The starting design was a 123-residue nanobody (VHH) that had no well-defined position on its target, a Sphingobacterium transposase IS204/IS1001/IS1096/IS1165 zinc-finger domain-containing protein (possibly one domain of it). All structures and outcomes here were computed, and none was measured.

Target: MNASKLVFSDDGDNFRIISVDNQQDVLVVYVQSTTQSAVCSNCCITSKRIHSYYTRKIADLPVFGKTSRIILRSRKFYCHQDECPFKIFTERLESHFRPYKRRTERLESKIRQLGLLAGGRPAQRICTILSIPTSDTTILRLIEKSDFSPAKGVEKFK

Starting nanobody: QVQLVESGGGLAKPGGSLRLSCVATGTTLRIMVMGWYRQAPGKDRELVAEIYRIGETEYADSVKGRFTISRDDAKNAVYLQMSDLKSEDTAVYYCNIPQIKVIGDDVRDYNYWGQGTRVTVSS

Backbone model:
Amino acid sequence: MNASKLVFSDDGDNFRIISVDNQQDVLVVYVQSTTQSAVCSNCCITSKRIHSYYTRKIADLPVFGKTSRIILRSRKFYCHQDECPFKIFTERLESHFRPYKRRTERLESKIRQLGLLAGGRPAQRICTILSIPTSDTTILRLIEKSDFSPAKGVEKFK
Amino acid sequence: QVQLVESGGGLAKPGGSLRLSCVATGTTLRIMVMGWYRQAPGKDRELVAEIYRIGETEYADSVKGRFTISRDDAKNAVYLQMSDLKSEDTAVYYCNIPQIKVIGDDVRDYNYWGQGTRVTVSS
């Protein structure tokens, strides 16, 4: 199972593709991390005790002309610290999958770049052509979160 | 409707062996992951072992080297060979099969559990 380099070219040893579902318009890639431990986000204790799993849907760059979706099977771990209110915490996979994000960092970067070049609605139309489902509202929000502001007063197109 | 039927539990002596079986019925879908959890009296349910369709396995540290998980995809079955049993292995063992369905933009995560099979290791 060496296909993890298709998804994680520089970090493929940290993730395992457990299945691929090739649908008509969507490529669904089921992924799990291979790390054996995680650090509690509240108390910073390292745990190796897997409690359970949960599933995240994460959009990524298109593959072979298809919309791609990563179904990430994430691990929950027991926190061993008795004073920690979390008791159970979810692993952090920040190299590729930031908490609460619905898109890979590489997809967000490309959407942001298109938005900065073309503005919200034209960038949304380009994304549709490229099989990147998004809205102009989403694109504008991603631009607003950008720290890319090489000068104050900041117009790039009109 | 997916149903999981466990069997093979019972009473064992320390150092003994048991083999648990679980058969899934009511589905024609590929089963990507199958696993065993256990719950001892007064404790939280914990993962014991799981096996992926591609053959890779995961084990709890407390059972590594003593338990072996395997699967038979033709029967939709998962097995747990338990060897060198210890009193701390006493628990109810549950078969677990997650099913993940993508429907449009929705991901639905179904977890199917068996009724449990009791394992008692007494000295």

Numbering is sequential along each chain, not by an antibody scheme. Each trial edited the best design so far, called the reference, and was compared with it.

## Trial 1

The edit p.Glu50Arg reversed a CDR2 charge whose partners were unknown. The variant was a poorer predicted binder and was dropped. It also lacked a reliable pose, so no contacts explained the result.

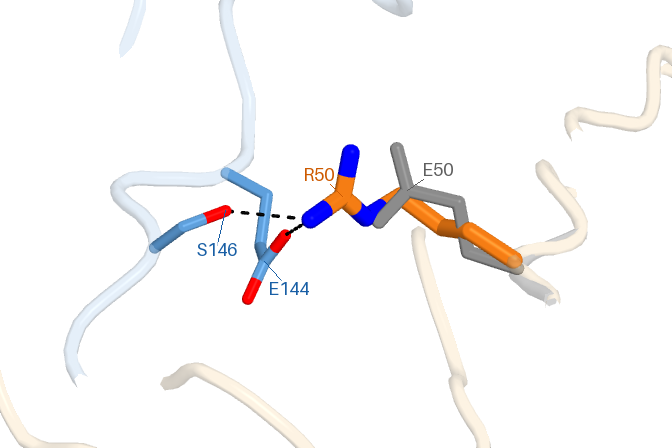
The p.Glu50Arg site near target Glu144 and Ser146, with the old binder overlaid on the new pose (old side chain gray, new orange, target residues blue). Here and below, any dashes link polar atoms that lie close in one sampled model; only those that persist from model to model count as bonds in the text.

## Trial 2

In CDR3, p.Val107Glu replaced a hydrophobic residue of undetermined contacts with an acid. This was predicted to be harmful and was discarded. The binding position remained unresolved.

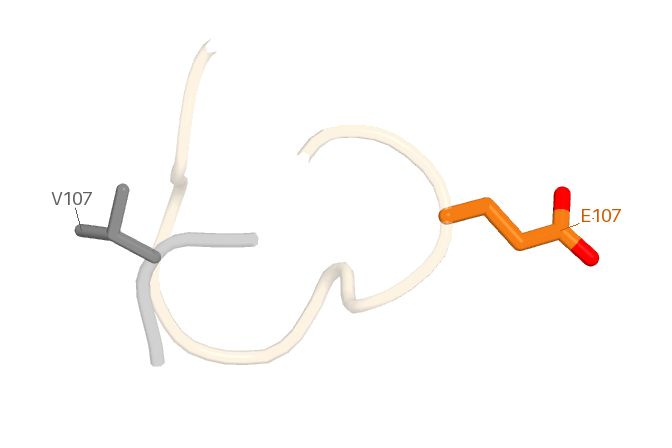
The p.Val107Glu site, old binder overlaid on the new pose, with no target residue close enough to draw.

## Trial 3

The edits p.Arg30Leu/p.Tyr52Asp/p.Glu58Gly changed one CDR1 and two CDR2 residues, none with established contacts. The modelled interaction got weaker, and the starting design stayed. No dependable pose emerged, and the three effects could not be separated.

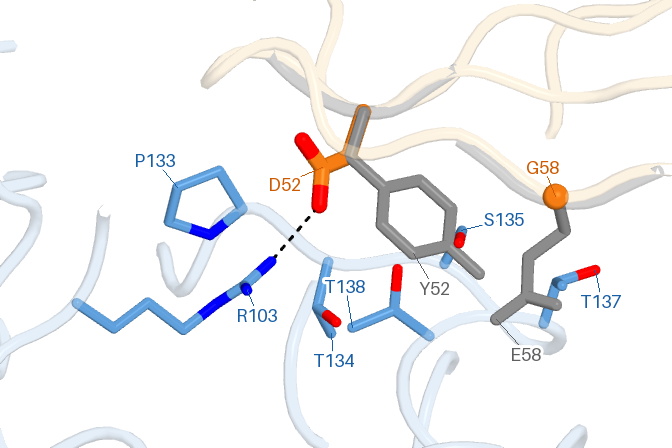
The p.Tyr52Asp/p.Glu58Gly sites near target Arg103, Pro133 and Thr134, with the old binder overlaid on the new pose.

## Trial 4

The set p.Glu58Asp/p.Ile100Val/p.Ile103Arg shortened two side chains and added a positive charge to CDR3, again at sites without known partners. It was expected to reduce affinity and was not kept. Placement was still too uncertain to suggest why.

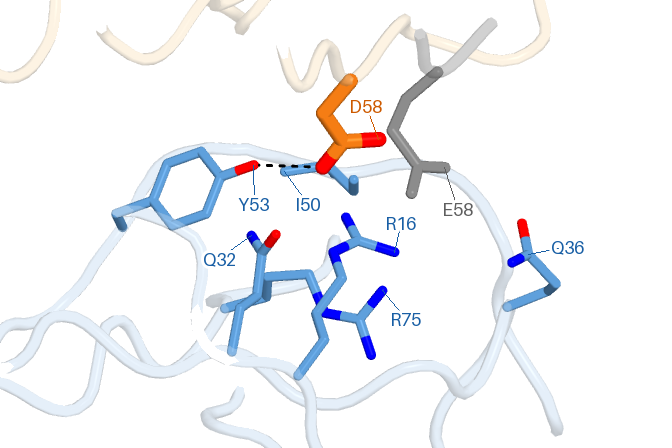
The p.Glu58Asp site with target Arg16, Gln32, Gln36 and Arg75.

## Trial 5

Here p.Glu58Asp alone shortened the CDR2 acid, whose contacts were undefined. The modelled interaction got much stronger, and this variant became the reference. A well-defined pose appeared, with Asp58 forming a salt bridge to target Arg16 and both hydrogen bonding and packing with target Gln36. The shorter side chain probably placed its charge better. By implication, one or both CDR3 edits had cancelled this benefit in trial 4.

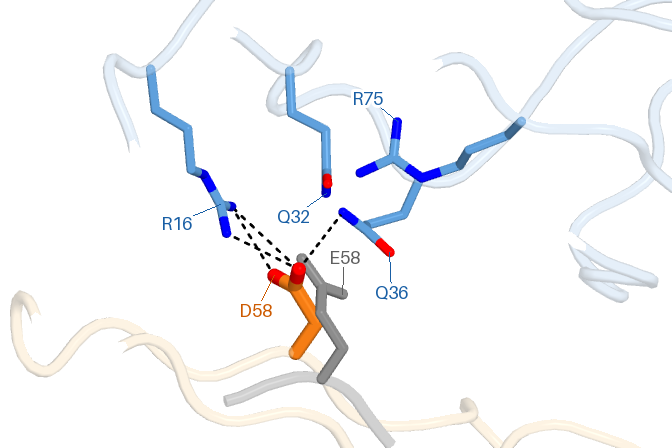
The p.Glu58Asp site with target Arg16, Gln32, Gln36 and Arg75.

## Trial 6

The edit p.Val102Asp altered a CDR3 residue that packed against target Val28, Tyr30 and Ile71 and made a backbone hydrogen bond to target Gln23. It was predicted to be harmful and was dropped. Asp102 instead formed salt bridges with target Lys57 and Arg69. Binder Glu50 and Asp58 left target Arg73 and Arg16, respectively, for Arg75. The new charge pairs apparently could not offset the lost hydrophobic packing and rearranged interface.

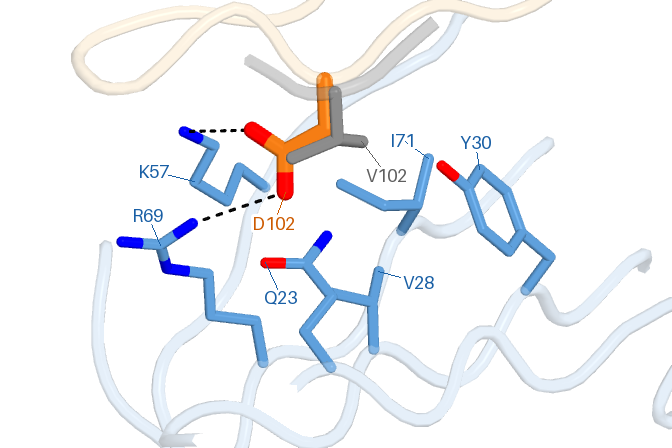
The p.Val102Asp site with target Gln23, Val28, Tyr30, Lys57, Arg69 and Ile71.

## Trial 7

With p.Asp106Ser, CDR3 lost an acid that had no persistent target contact. The variant was a far poorer predicted binder and was set aside. Its pose became unreliable, which direct contacts did not explain; Asp106 may have supported the loop's shape or overall charge.

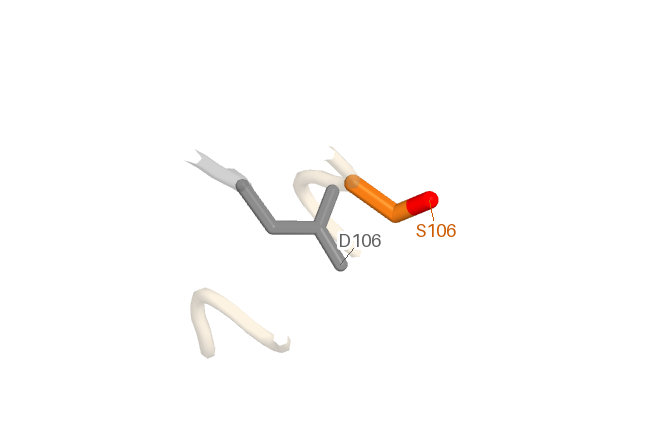
The p.Asp106Ser site, overlaid on the earlier pose, with no target residue close enough to draw.

## Trial 8

The pair p.Tyr52Arg/p.Ile100Tyr changed two contact residues. Binder Tyr52 lay against target Arg16, Ile18 and Gln32, hydrogen bonding to the last, while binder Ile100 touched target Tyr30 and Thr55. The pair was expected to reduce affinity sharply and was discarded. No clear pose survived. Repulsion from target Arg16 or crowding at binder position 100 could have been responsible.

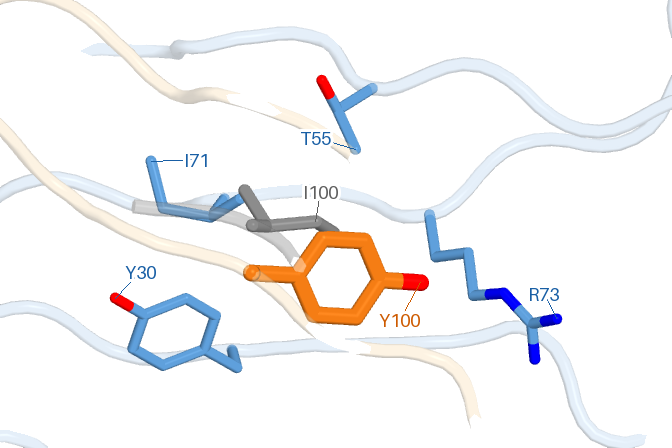
The p.Ile100Tyr site with target Tyr30, Thr55, Ile71 and Arg73.

## Trial 9

In CDR2, p.Glu56Asp shortened an acid that packed and formed a salt bridge with target Arg16. The edit was expected to enhance affinity and entered the reference. Asp56 kept the salt bridge, and binder Ile100 gained a backbone hydrogen bond to target Tyr30. A shorter link may have let the nanobody seat more snugly.

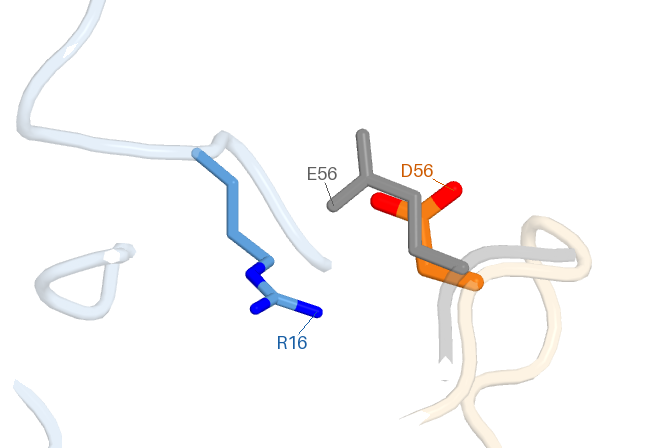
The p.Glu56Asp site with target Arg16.

## Trial 10

The edit p.Arg30Trp replaced a CDR1 residue that only grazed target Val20. The modelled interaction got weaker, so Arg30 stayed. Trp30 merely brushed target Ser19 and Val20, and binder Met32 lost its packing with target Ser19. The bulky ring seemingly disturbed a neighbor without finding a surface of its own.

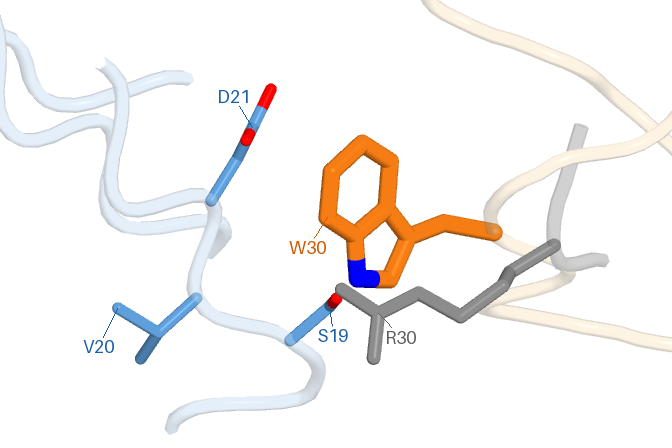
The p.Arg30Trp site with target Ser19, Val20 and Asp21.

## Trial 11

The edit p.Glu50Lys reversed a CDR2 acid that formed a salt bridge with target Arg73 and both packed against and hydrogen bonded to target Tyr53. It was predicted to be very harmful and was dropped. The binder no longer had a definite position, plausibly because a positive charge now faced Arg73.

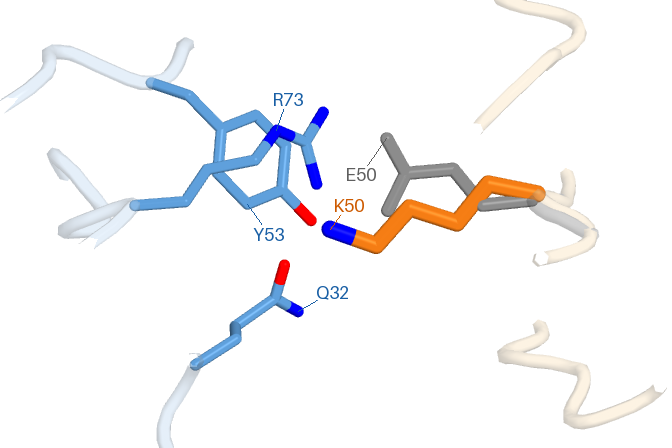
The p.Glu50Lys site, overlaid on the earlier pose, with target Gln32, Tyr53 and Arg73.

## Trial 12

The pair p.Glu50Phe/p.Asp106Leu made two acids hydrophobic: the partner of target Tyr53 and Arg73, and the CDR3 residue without lasting contacts. The modelled interaction got much weaker, and the reference stood. The pose again became uncertain. Removing either acid had already been unfavorable, so either edit could have sufficed.

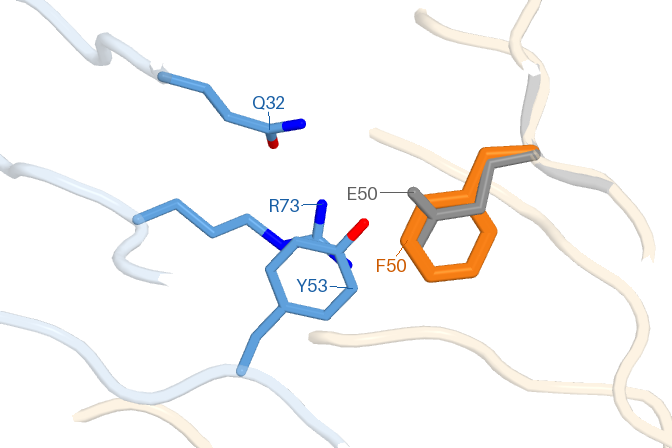
The p.Glu50Phe site, overlaid on the earlier pose, with target Gln32, Tyr53 and Arg73.

## Trial 13

The edits p.Met32Leu/p.Pro98Gln changed a CDR1 residue resting on target Ser19 and Tyr30 and a CDR3 residue that scarcely reached target Arg73. This better predicted binder became the reference. Leu32 packed against target Ile18 and Tyr30, and Gln98 hydrogen bonded to target Arg73.

Binder Arg30 gained a salt bridge to target Asp21, binder Arg53 a backbone-to-backbone hydrogen bond with target Ile18, and binder Ile54 packing with target Ile17. Framework contacts with target Ile50 and Tyr78 were lost. Closer engagement of the target's Ile18 strand may have helped, though neither edit was tested alone.

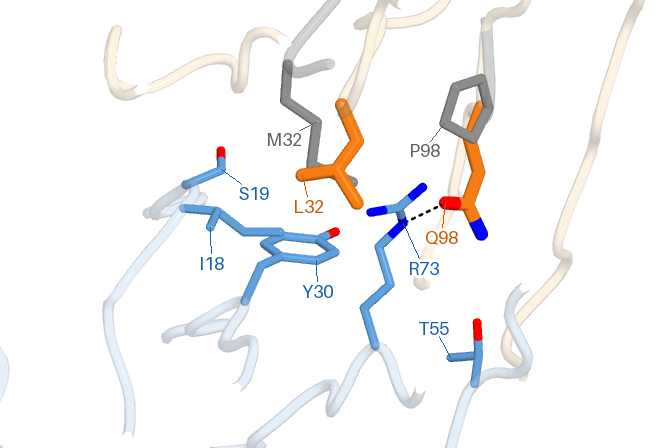
The p.Met32Leu/p.Pro98Gln sites with target Ile18, Ser19, Tyr30, Thr55 and Arg73.

## Trial 14

The set p.Leu29Ser/p.Arg30Met/p.Ile54Leu spanned CDR1 and CDR2. Leu29 had no regular partner, and Arg30 hydrogen bonded to target Ser19 and formed a salt bridge with target Asp21. Ile54 packed against target Ile17 and Ile18, pairing backbones with the latter. Together the edits were predicted to be helpful and were carried forward.

Ser29 remained out of steady contact, while Met30 settled against target Tyr30. Leu54 kept the earlier contacts and added target Ser19, and binder Asp56 packed against target Arg16. Added packing may have outweighed the lost polar contacts, but no single edit could be credited.

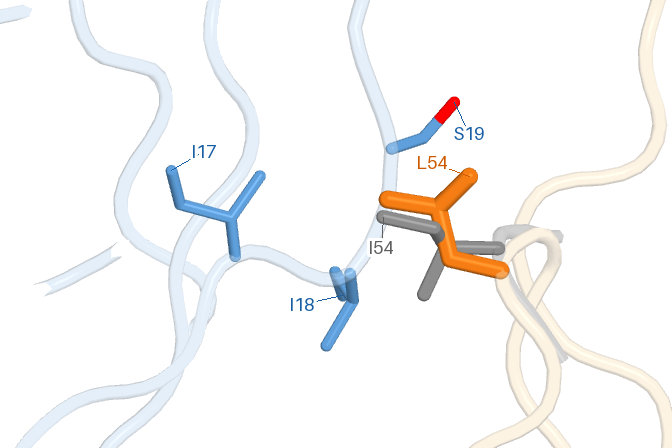
The p.Ile54Leu site with target Ile17, Ile18 and Ser19.

## Trial 15

The edit p.Tyr52Gln removed the CDR2 ring lying against target Arg16, Ile18 and Gln32. It was expected to reduce affinity greatly and was not retained. Gln52 hydrogen bonded to Arg16 and Gln32 and still touched Ile18, but binder Arg53 lost its backbone bond with target Ile18. The broad aromatic ring probably braced this region better than a flexible amide could.

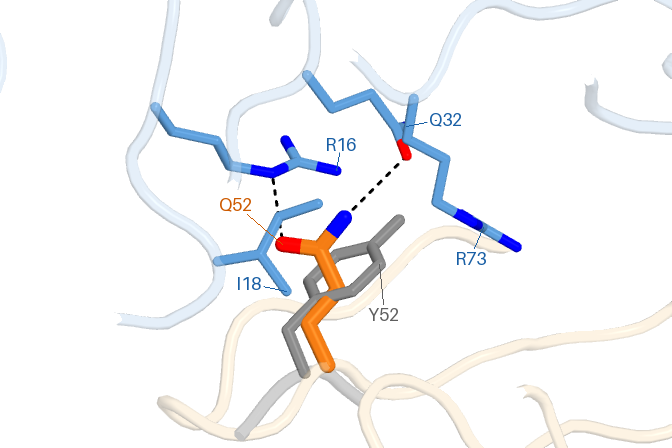
The p.Tyr52Gln site with target Arg16, Ile18, Gln32 and Arg73.

## Trial 16

In CDR3, p.Gln98Trp replaced a hydrogen-bond partner of target Arg73. The variant was a poorer predicted binder, so Gln98 remained. Trp98 packed against Arg73 instead. Despite gains elsewhere, binder Met30 lost target Tyr30, and binder Leu32 and Arg53 lost their contacts with target Ile18. The large ring may have pushed the neighboring loops out of place.

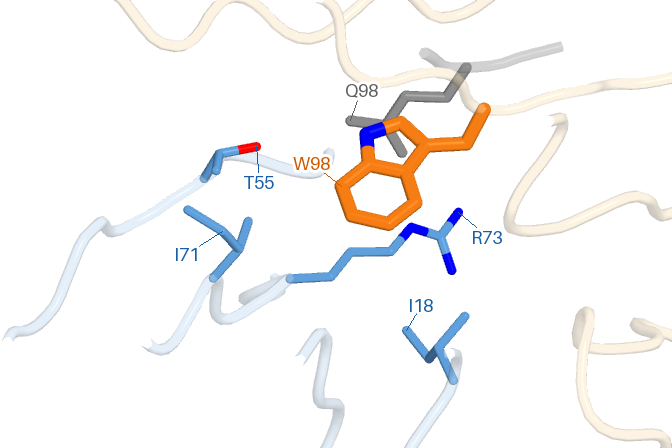
The p.Gln98Trp site with target Ile18, Thr55, Ile71 and Arg73.

## What the predictions favored

The best design came from trial 14 and carried p.Leu29Ser/p.Arg30Met/p.Met32Leu/p.Ile54Leu/p.Glu56Asp/p.Glu58Asp/p.Pro98Gln. It had a well-defined interface and was a far better predicted binder than the start.

Final nanobody: QVQLVESGGGLAKPGGSLRLSCVATGTTSMILVMGWYRQAPGKDRELVAEIYRLGDTDYADSVKGRFTISRDDAKNAVYLQMSDLKSEDTAVYYCNIQQIKVIGDDVRDYNYWGQGTRVTVSS

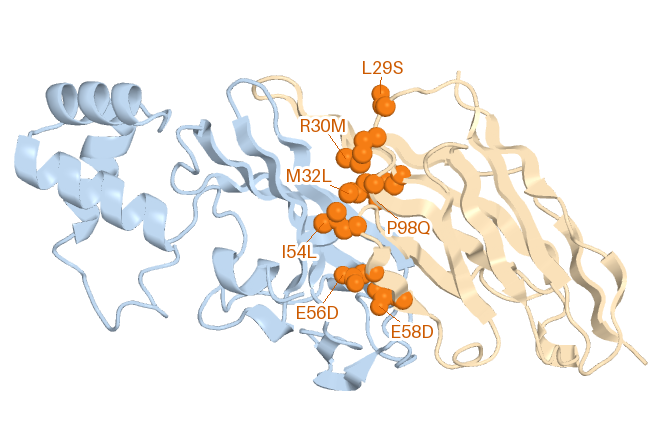
The final complex, with the target pale blue, the binder pale orange and side chains differing from the start as orange spheres.

The predictions favored hydrophobic packing across the target's strands. Binder Met30, Leu32 and Leu54 covered target Ile17, Ile18 and Tyr30, while binder Ile100, Val102 and Val107 covered target Val28, Tyr30 and Ile71. Binder Arg53 and Leu54 paired backbones with target Ile18, beside an aromatic residue at binder position 52.

The target's basic residues favored acidic or polar partners: short aspartates at binder positions 56 and 58 by Arg16, and binder Glu50 and Gln98 at Arg73. Binder Asp105, Asp44 and Asp61 paired with target Arg69, Arg49 and Lys48, respectively.

The predictions disfavored a positive charge at binder position 50, an acid at 102, tryptophan at 30 or 98, and removal of the Tyr52 ring. They also favored retaining binder Asp106, although it made no steady contact with the target.